The target, a YpoC family protein from Bacillales: MIAVNKQLISQIAVDDWYAKWDKLSSQIHEAHATRNGQAGQFMLEGIAHFIDFLCKASEIERYDAQQSYELLPLNSGERLAFVQGNPAQYASYRQLDELYKETKKRCARLRI

The starting design, an antibody Fv: VH: EVKLLESGGGLVQPGGSLKLSCAASGFTIEDSFLNWVRQAPGKGLEWIGEITRDASEINYTPSLKDKFIISRDNAKNTLYLQMIKVRSEDTALYYCVRRPIGPTAKPSWGQGTLVTVSA VL: QAVVTQESALTTSPGETVTLTCRSSTGDGTYLFRTNWVQEKPDHLFTGLIGGFGHRYPGVPARFSGSLIGDKAALTITGAQTEDEAIYFCALRYFLHEVFGGGTKLTVL

Predicted structure:
């Protein structure tokens, strides 16, 4: 299991990271609600931003779905694979939103 | 000893196809991400793409996406690069690169195989 | 498309400290944490030196170090040796793909 660097998951760092998701999630919700076809593009940005945070906080170069990470919630490998394979689907948006929320909560527990 | 040996290079006409191989020894490739990188004569390095351990994800340099197909056969311990409708600017040495799983594991480079595209 | 820029050539002497730099044309330092450094010697002998986060790979001499300086990644050779004469490439990782710099030819006189 790859450990998190606890100094890289401060409340400020996590809040700044999550704030971008708040903006993206609003755009993705609107894209689905208006059926404007842009949900997939914003989802790819959200996925990239999630994986980038994992890599920084765990001090790794590459995300590997078969690797266990201290930072990530349960079953994250399968959940991220589903989201990456189906970025335009509403179910993928909900799954990614759950991953963001769970990871933020997990960072708060790991800080202590 | 970790070793990577590229093969399948040679002379090919523009518009032709060619499939390169990279045979690995001293490790099982199923434990590594694998890359193709090329170097045109007198030029620097160009990253072509990367394939994950189980081939579930394959990523290319965006401008090269439709020119190459990366695949792997873990049972044969071999990585492949299919070249499609080659052009003169595809003349280069082609290298495979092992990216081991792990936060700090050292990459291994092959010796390269030369592809020459000439009318 | 992002372009990765390195010095084309640098000259140093044995025992001196030299720093090679690597930057993205976008000017954003966000992706520099995963910068890799690779050495090319004759004839096309490639050796990884520095991985992400400035990590020196096993077997690489301690005189090689990686760091971030502002909007640049840097490779520093502290006490250059004649065998360090080579071409040095950096690679910046943009999520799912990498871009190599043009390479720096280091001459050690």
């Amino acid at each position: 299991m790859i450990a998190v660097n606890k100094q890289l998951i401060s409340q400020i760092a996590v809040d700044d990271w999550y704030a971008k998701w708040d903006k993206l999630s609003s755009q993705i919700h609107e894209a689905h609600a208006t059926r404007n076809g842009q949900a997939g593009q914003f989802m790819l940005e959200g996925i990239a931003h999630f994986i980038d945070f994992l890599c920084k906080a765990s001090e790794i170069e590459r995300y590997d779905a078969q690797q266990s990470y201290e930072l990530l919630p349960l079953n994250s490998g399968e959940r991220l694979a589903f989201v990456q394979g189906n970025p335009a689907q509403y179910a993928s948006y909900r799954q990614l939103d759950e991953l963001y929320k769970e990871t933020k909560k997990r960072c708060a527990r790991l800080r202590i | 000893e970790v070793k990577l040996l590229e093969s399948g290079g040679g002379l090919v006409q523009p518009g032709g196809s060619l499939k390169l191989s990279c045979a690995a020894s001293g490790f099982t490739i199923e434990d590594s991400f694998l890359n193709w990188v090329r170097q045109a004569p007198g030029k620097g390095l160009e990253w072509i793409g990367e394939i994950t351990r189980d081939a579930s994800e394959i990523n290319y340099t965006p401008s090269l996406k439709d020119k190459f197909i990366i695949s792997r056969d873990n049972a044969k311990n071999t990585l492949y690069l299919q070249m499609i409708k080659v052009r003169s600017e595809d003349t280069a040495l082609y290298y495979c690169v092992r990216r081991p799983i792990g936060p700090t594991a050292k990459p291994s480079w092959g010796q390269g195989t030369l592809v020459t595209v000439s009318a | 498309q992002a372009v990765v820029t390195q010095e084309s050539a640098l000259t140093t002497s044995p025992g001196e400290t030299v720093t090679l730099t690597c930057r993205s044309s976008t000017g954003d330092g966000t992706y520099l944490f995963r910068t890799n450094w690779v050495q090319e010697k004759p004839d096309h002998l490639f050796t990884g030196l520095i991985g992400g986060f400035g990590h020196r790979y096993p077997g690489v001499p301690a005189r090689f170090s990686g760091s971030l300086i502002g909007d640049k990644a840097a490779l520093t050779i502290t006490g250059a040796q004649t065998e360090d004469e080579a071409i040095y490439f950096c690679a910046l990782r943009y999520f799912l793909h990498e871009v190599f710099g043009g390479g720096t030819k280091l001459t050690v006189l």

The site comprised a helical stretch of the target around Ala48, Asp52 and Lys56 and the charged loop that followed it, from Glu59 to Gln67. Antibody residues are marked HC (heavy chain) or LC (light chain) and numbered sequentially along each chain; unmarked residues belong to the target. None of these antibodies was made or assayed, so all structures and binding effects are predictions. Each mutant was built from, and compared with, the best design at that point, called the working design.

## Mutant 1

LC Phe53→Ile replaced a CDR-L2 ring that lay against Lys56, Glu59 and Ile60. Computed binding went down sharply, and the antibody could no longer be placed reliably on the target. The smaller, branched side chain probably could not supply the ring's broad packing surface.

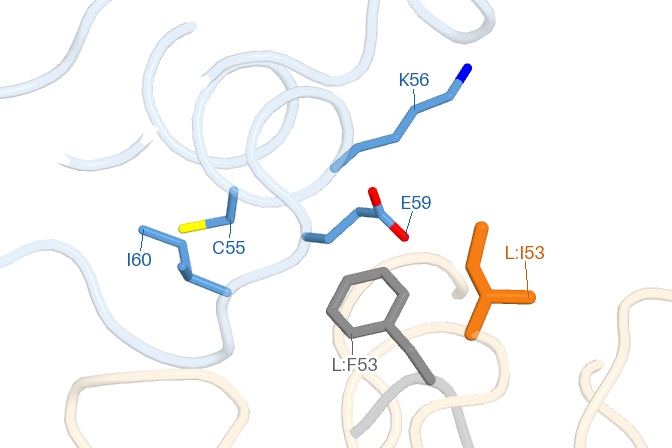
LC Phe53→Ile is shown near Lys56, Glu59 and Ile60, with the old side chain gray, the new one orange and target residues blue. Dashes in these pictures mark polar contacts in a single prediction; some don't hold up in repeat predictions, and the text doesn't count them.

## Mutant 2

HC Arg53→Pro/LC Arg34→Ser removed two arginines. The first formed a salt bridge with Asp64 and a hydrogen bond to Gln66; the second paired with Asp52 and bonded to the Glu61 backbone. The mutant scored below the working design and had no dependable pose. Losing positive partners for an acidic surface was a likely cause, though neither mutation was tried alone.

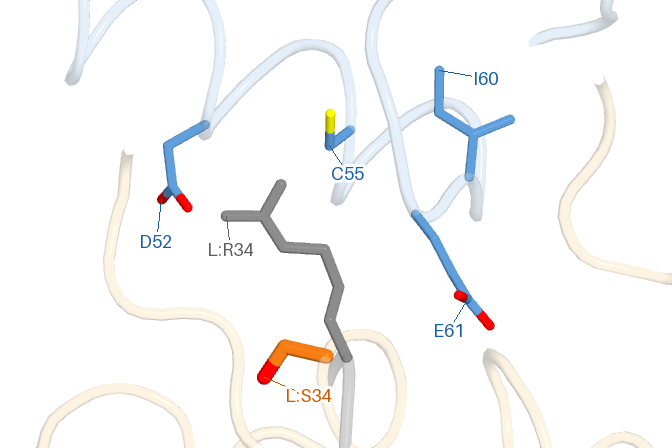
LC Arg34→Ser is overlaid on the earlier pose beside Asp52 and Glu61.

## Mutant 3

HC Ile101→Leu/LC His55→Thr changed a CDR-H3 residue that grazed Asp64 and Gln67 and a CDR-L2 residue without lasting target contact. The modelled interface improved, and both mutations were kept. HC Leu101 packed against Asp64, while LC Thr55 remained unengaged. Moving the side-chain branch outward may have given a closer fit, but the two effects were not separated.

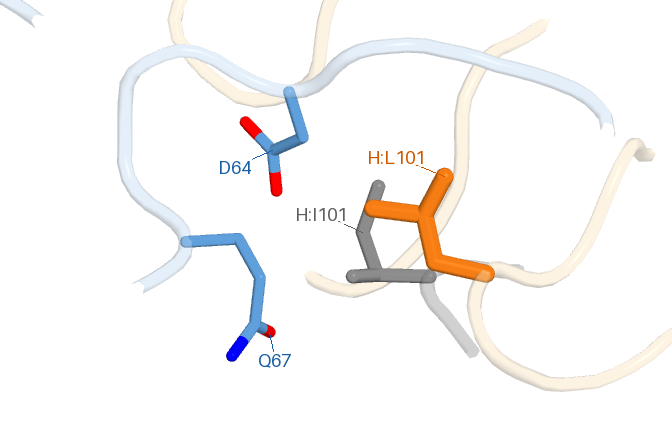
HC Ile101→Leu is shown with Asp64 and Gln67.

## Mutant 4

LC Leu32→Pro/LC Arg93→Phe altered a CDR-L1 leucine with no regular target partner and a CDR-L3 arginine that rested on Arg62 despite their like charges. The mutant was predicted to bind far more weakly, and its placement was uncertain. Any relief of repulsion was apparently outweighed, whether by the proline, the new ring or both.

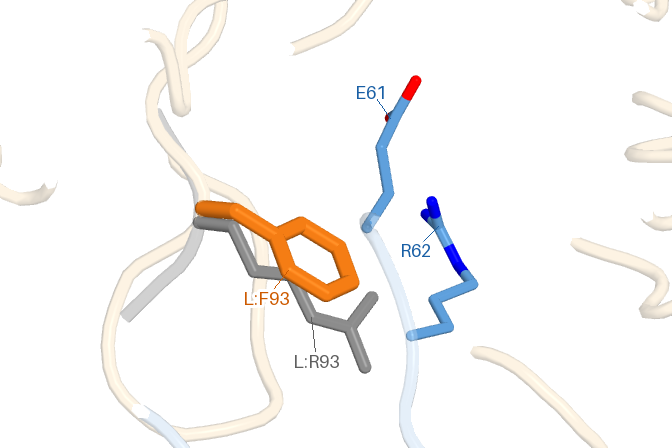
LC Arg93→Phe is overlaid on the earlier pose near Glu61 and Arg62.

## Mutant 5

HC Pro103→Leu/LC Phe33→Tyr replaced a CDR-H3 proline that made no stable contact and a CDR-L1 ring lying on Cys55 and Lys56. Computed binding went up, and this became the working design.

The pose shifted. HC Leu103 lay along Glu59, Ile60 and Glu61 and made a backbone-to-backbone hydrogen bond with Glu59, whereas LC Tyr33 only brushed Asp52. HC Leu101 moved from Asp64 to Ile60, HC Arg53 reached Gln67, and HC Arg99 lost a salt bridge to Glu61. Unlike proline, leucine has a backbone NH to donate, which may have helped, although the gain belonged to the pair of mutations.

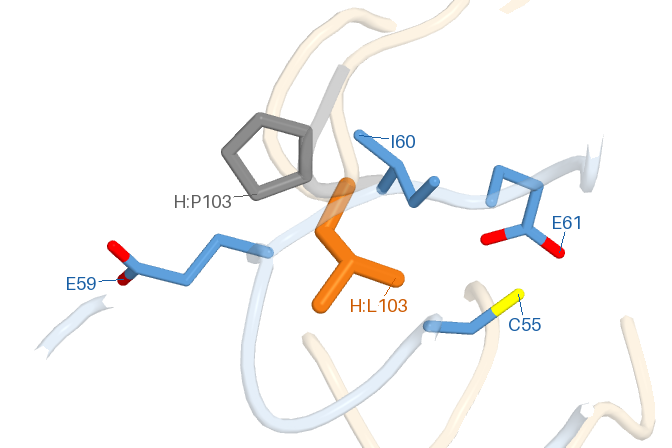
HC Pro103→Leu is shown with Glu59, Ile60 and Glu61, the old binder overlaid on the new pose.

## Mutant 6

LC Leu32→Pro was now tried alone, at a position still lacking steady target contact. It scored far below the working design. The proline found no partner either, but contacts changed elsewhere: LC Tyr31 gained Lys20, while HC Leu101 left Ile60 and HC Leu103 lost its backbone bond to Glu59. Proline's restricted backbone probably reshaped CDR-L1 and disturbed how the whole antibody sat.

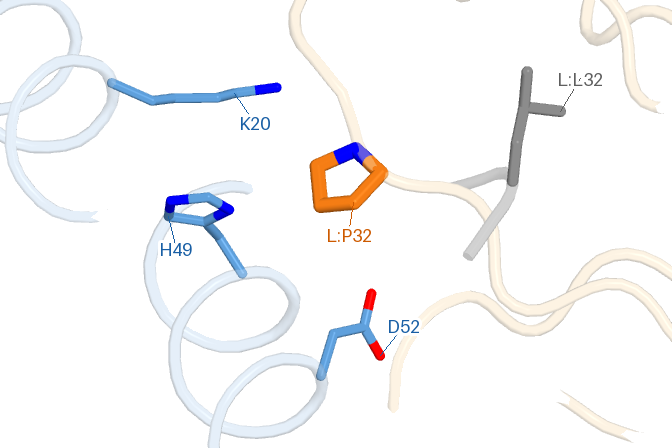
LC Leu32→Pro is shown with Lys20, His49 and Asp52, the old binder overlaid on the new pose.

## Mutant 7

HC Leu103→Arg/LC Gly52→Ser changed the leucine spanning Glu59 to Glu61 and a glycine whose backbone bonded to Glu61. The modelled interface deteriorated greatly. HC Arg103 gained a salt bridge to Glu59 but lost the backbone bond, and LC Ser52 added a hydrogen bond to Glu61. The new polar contacts may not have repaid the cost of shedding water or of accommodating a side chain in place of glycine.

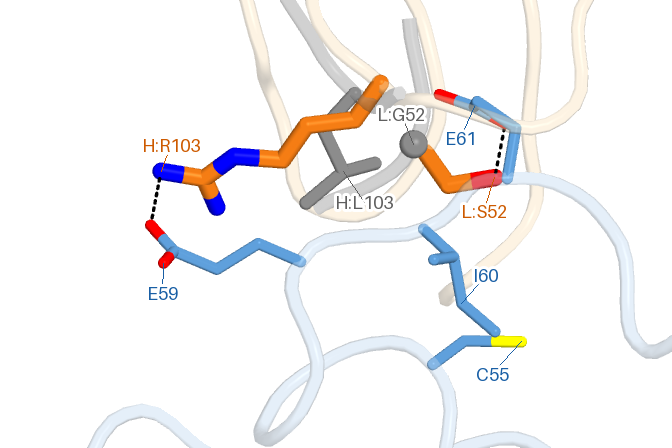
HC Leu103→Arg/LC Gly52→Ser is shown beside Glu59, Ile60 and Glu61.

## Mutant 8

HC Glu50→Asp/HC Leu103→His shortened an acid that packed and paired with Arg62, and replaced the same leucine on the target loop. Computed binding went down steeply. HC Asp50 kept the salt bridge without the packing. HC His103 engaged only Glu61, giving up Ile60 and the backbone bond to Glu59. Reduced packing at either position could have been responsible.

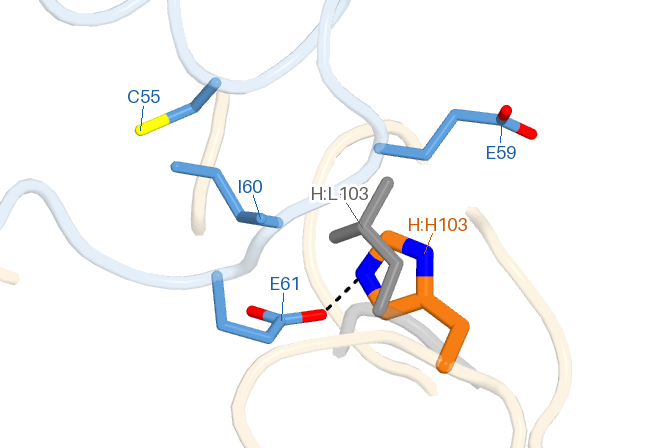
HC Leu103→His is shown with Glu59, Ile60 and Glu61.

## Mutant 9

LC Tyr33→Arg replaced the ring that lightly touched Asp52. Predicted binding was essentially unchanged, and the tyrosine stayed. The arginine formed a salt bridge with Asp52 and a hydrogen bond to His49, but also approached the positive Lys20. That repulsion, with packing lost elsewhere on Ile60, Arg62 and Gln66, plausibly cancelled the gains.

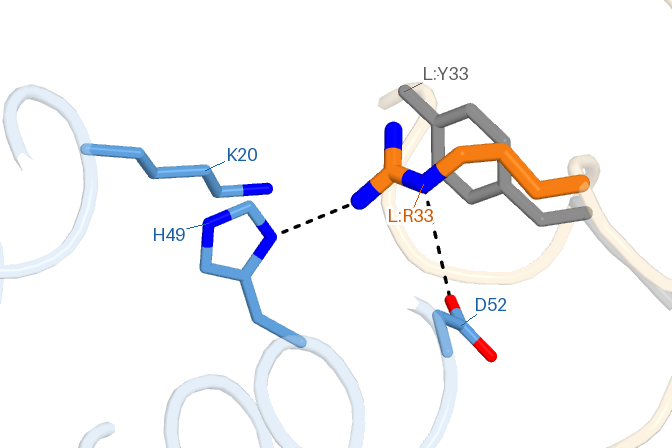
LC Tyr33→Arg is shown among Lys20, His49 and Asp52.

## Mutant 10

LC Phe95→Leu altered the CDR-L3 residue covering Leu44, Ile47 and Ala48. The mutant was predicted to bind more tightly and was carried forward. The leucine retained Ile47 and Ala48 but no longer reached Leu44, so contacts alone did not explain the gain. A smaller hydrophobic group may have sat more easily against the helix.

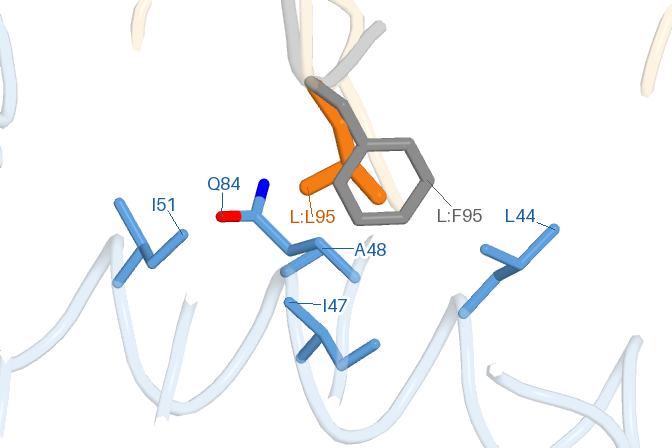
LC Phe95→Leu is shown near Leu44, Ile47, Ala48 and Ile51.

## Mutant 11

LC Tyr31→Ser/LC Leu32→Pro changed a tyrosine that skimmed Leu44 and Ala48, along with its unengaged neighbor. The result scored far below the working design. Neither new residue held a target contact; LC Thr30 lost Glu45, and HC Leu101 lost Ile2 and Ile60. Since the proline had been damaging alone, little could be inferred about the serine.

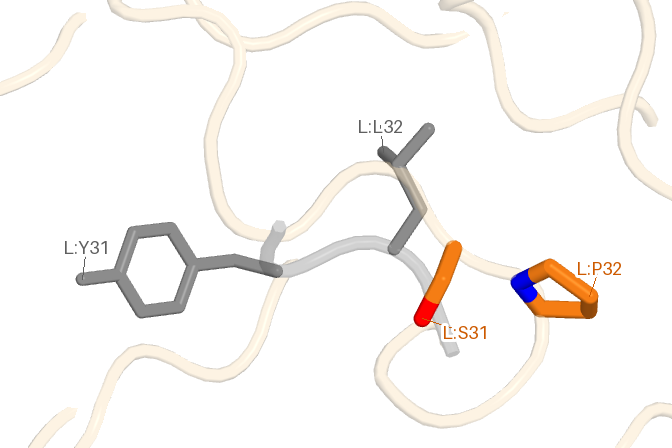
LC Tyr31→Ser/LC Leu32→Pro is shown with the old binder overlaid on the new pose and no target residue near enough to draw.

## Mutant 12

LC Leu32→Pro was repeated alone, now with LC Leu95 present and the original leucine still making no persistent contact. Computed binding again went down by a wide margin. HC Asp54 gained a hydrogen bond to Gln66, but HC Arg53 released Gln67 and HC Leu101 left Ile2 and Ile60. These distant changes again suggested an effect transmitted through loop shape.

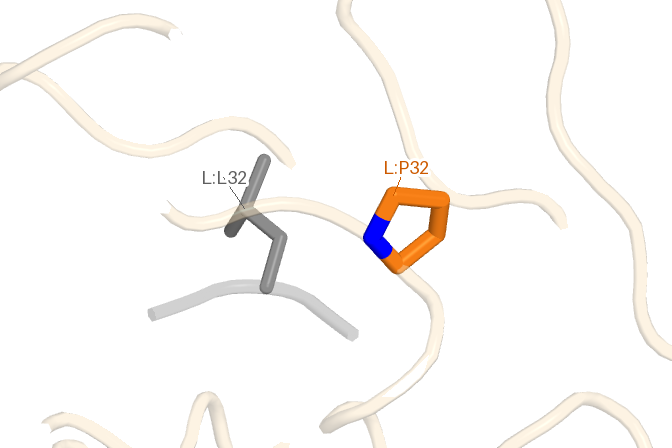
LC Leu32→Pro is shown with no target residue in drawing range.

## Mutant 13

HC Phe33→Lys/LC Phe53→Gly removed two rings, the first lying on Arg62 and Asp64, the second by now on Asp52, Cys55 and Lys56. The mutant was predicted to bind much more weakly, and no trustworthy pose emerged. Loss of the LC ring was a plausible cause, as in mutant 1, and a lysine near Arg62 may have added repulsion.

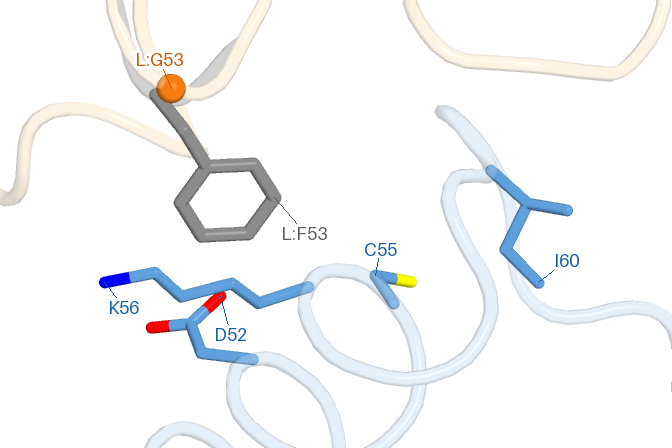
LC Phe53→Gly is overlaid on the earlier pose beside Asp52, Cys55 and Lys56.

## Mutant 14

HC Asp31→Asn/LC Leu32→Pro changed two residues with no consistent hold on the target. The modelled interface deteriorated severely. Neither replacement gained a partner, and the contacts with Gln67, Ile2 and Ile60 were lost as in mutant 12. The proline was probably enough to account for the decline.

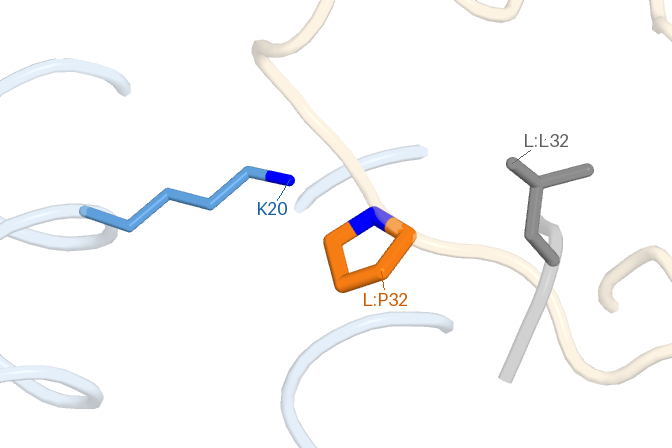
LC Leu32→Pro is shown with Lys20, the old binder overlaid on the new pose.

## Mutant 15

HC Thr52→Glu/HC Arg99→Ile replaced a threonine without steady contact and an arginine close to the like-charged Arg62. Computed binding went far down. HC Ile99 packed against Arg62 and HC Glu52 found no partner, while HC Leu101 lost Ile2 and Ile60. Both mutations made the antibody more negative, which may have suited this acidic site poorly.

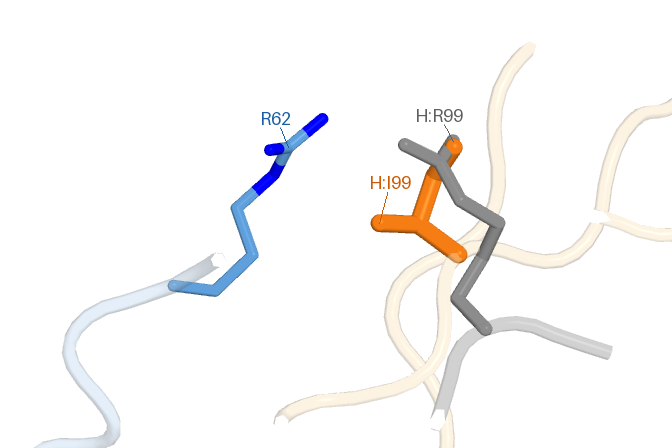
HC Arg99→Ile is shown beside Arg62.

## Mutant 16

HC Gly102→Leu/LC Arg93→Phe changed a glycine that grazed Glu59, Ile60 and Glu61, and the arginine resting on Arg62. The mutant scored far below the working design. HC Leu102 made only glancing contacts, LC Phe93 still packed against Arg62, and LC Asn36 lost its hydrogen bond to Glu61. CDR-H3 may have needed glycine's flexibility, or the arginine may have been useful despite its neighbor's charge.

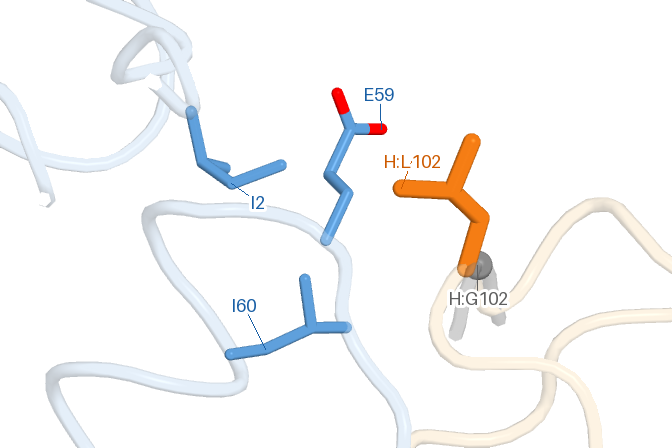
HC Gly102→Leu is shown with Ile2, Glu59 and Ile60.

## The final design and the target's preferences

Mutant 10 was the best overall and scored far above the starting design. It carried HC Ile101→Leu/HC Pro103→Leu/LC Phe33→Tyr/LC His55→Thr/LC Phe95→Leu, and its interface was predicted with confidence.

Final sequence: VH: EVKLLESGGGLVQPGGSLKLSCAASGFTIEDSFLNWVRQAPGKGLEWIGEITRDASEINYTPSLKDKFIISRDNAKNTLYLQMIKVRSEDTALYYCVRRPLGLTAKPSWGQGTLVTVSA VL: QAVVTQESALTTSPGETVTLTCRSSTGDGTYLYRTNWVQEKPDHLFTGLIGGFGTRYPGVPARFSGSLIGDKAALTITGAQTEDEAIYFCALRYLLHEVFGGGTKLTVL

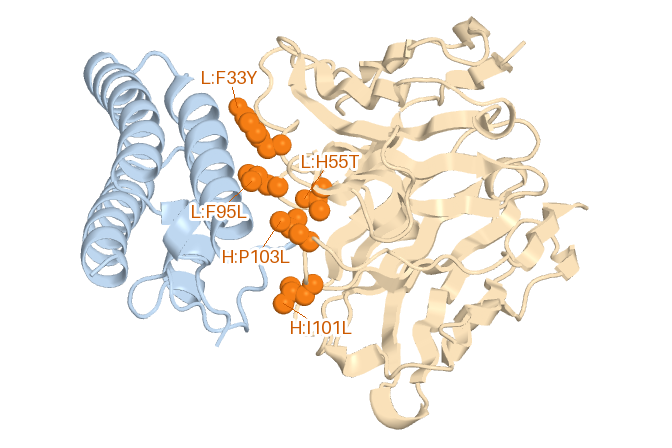
The final complex is shown with the target pale blue, the binder pale orange and side chains that differ from the start as orange spheres.

The predictions favored a binder that gripped the target loop through both packing and backbone hydrogen bonds, as leucines at HC 101 and 103 did. Polar partners surrounded them: HC Glu50 and LC Glu98 for Arg62, HC Arg53 for Asp64, LC Arg34 for Asp52, and LC Asn36 and the LC Gly52 backbone for Glu61. HC Phe33 covered Arg62 and Asp64. These roles were read from the modelled contacts rather than isolated by single mutations. On the helix, single mutations favored an aromatic ring at LC 53 and leucine over phenylalanine at LC 95, while LC 33 accepted tyrosine or arginine.

The clearest things to avoid were proline at LC 32, although that position had no steady target contact, and loss of the ring at LC 53. Paired mutations also argued, less directly, against polar side chains at HC 103, enlarging the glycines at HC 102 and LC 52, and removing interface arginines, even those beside Arg62.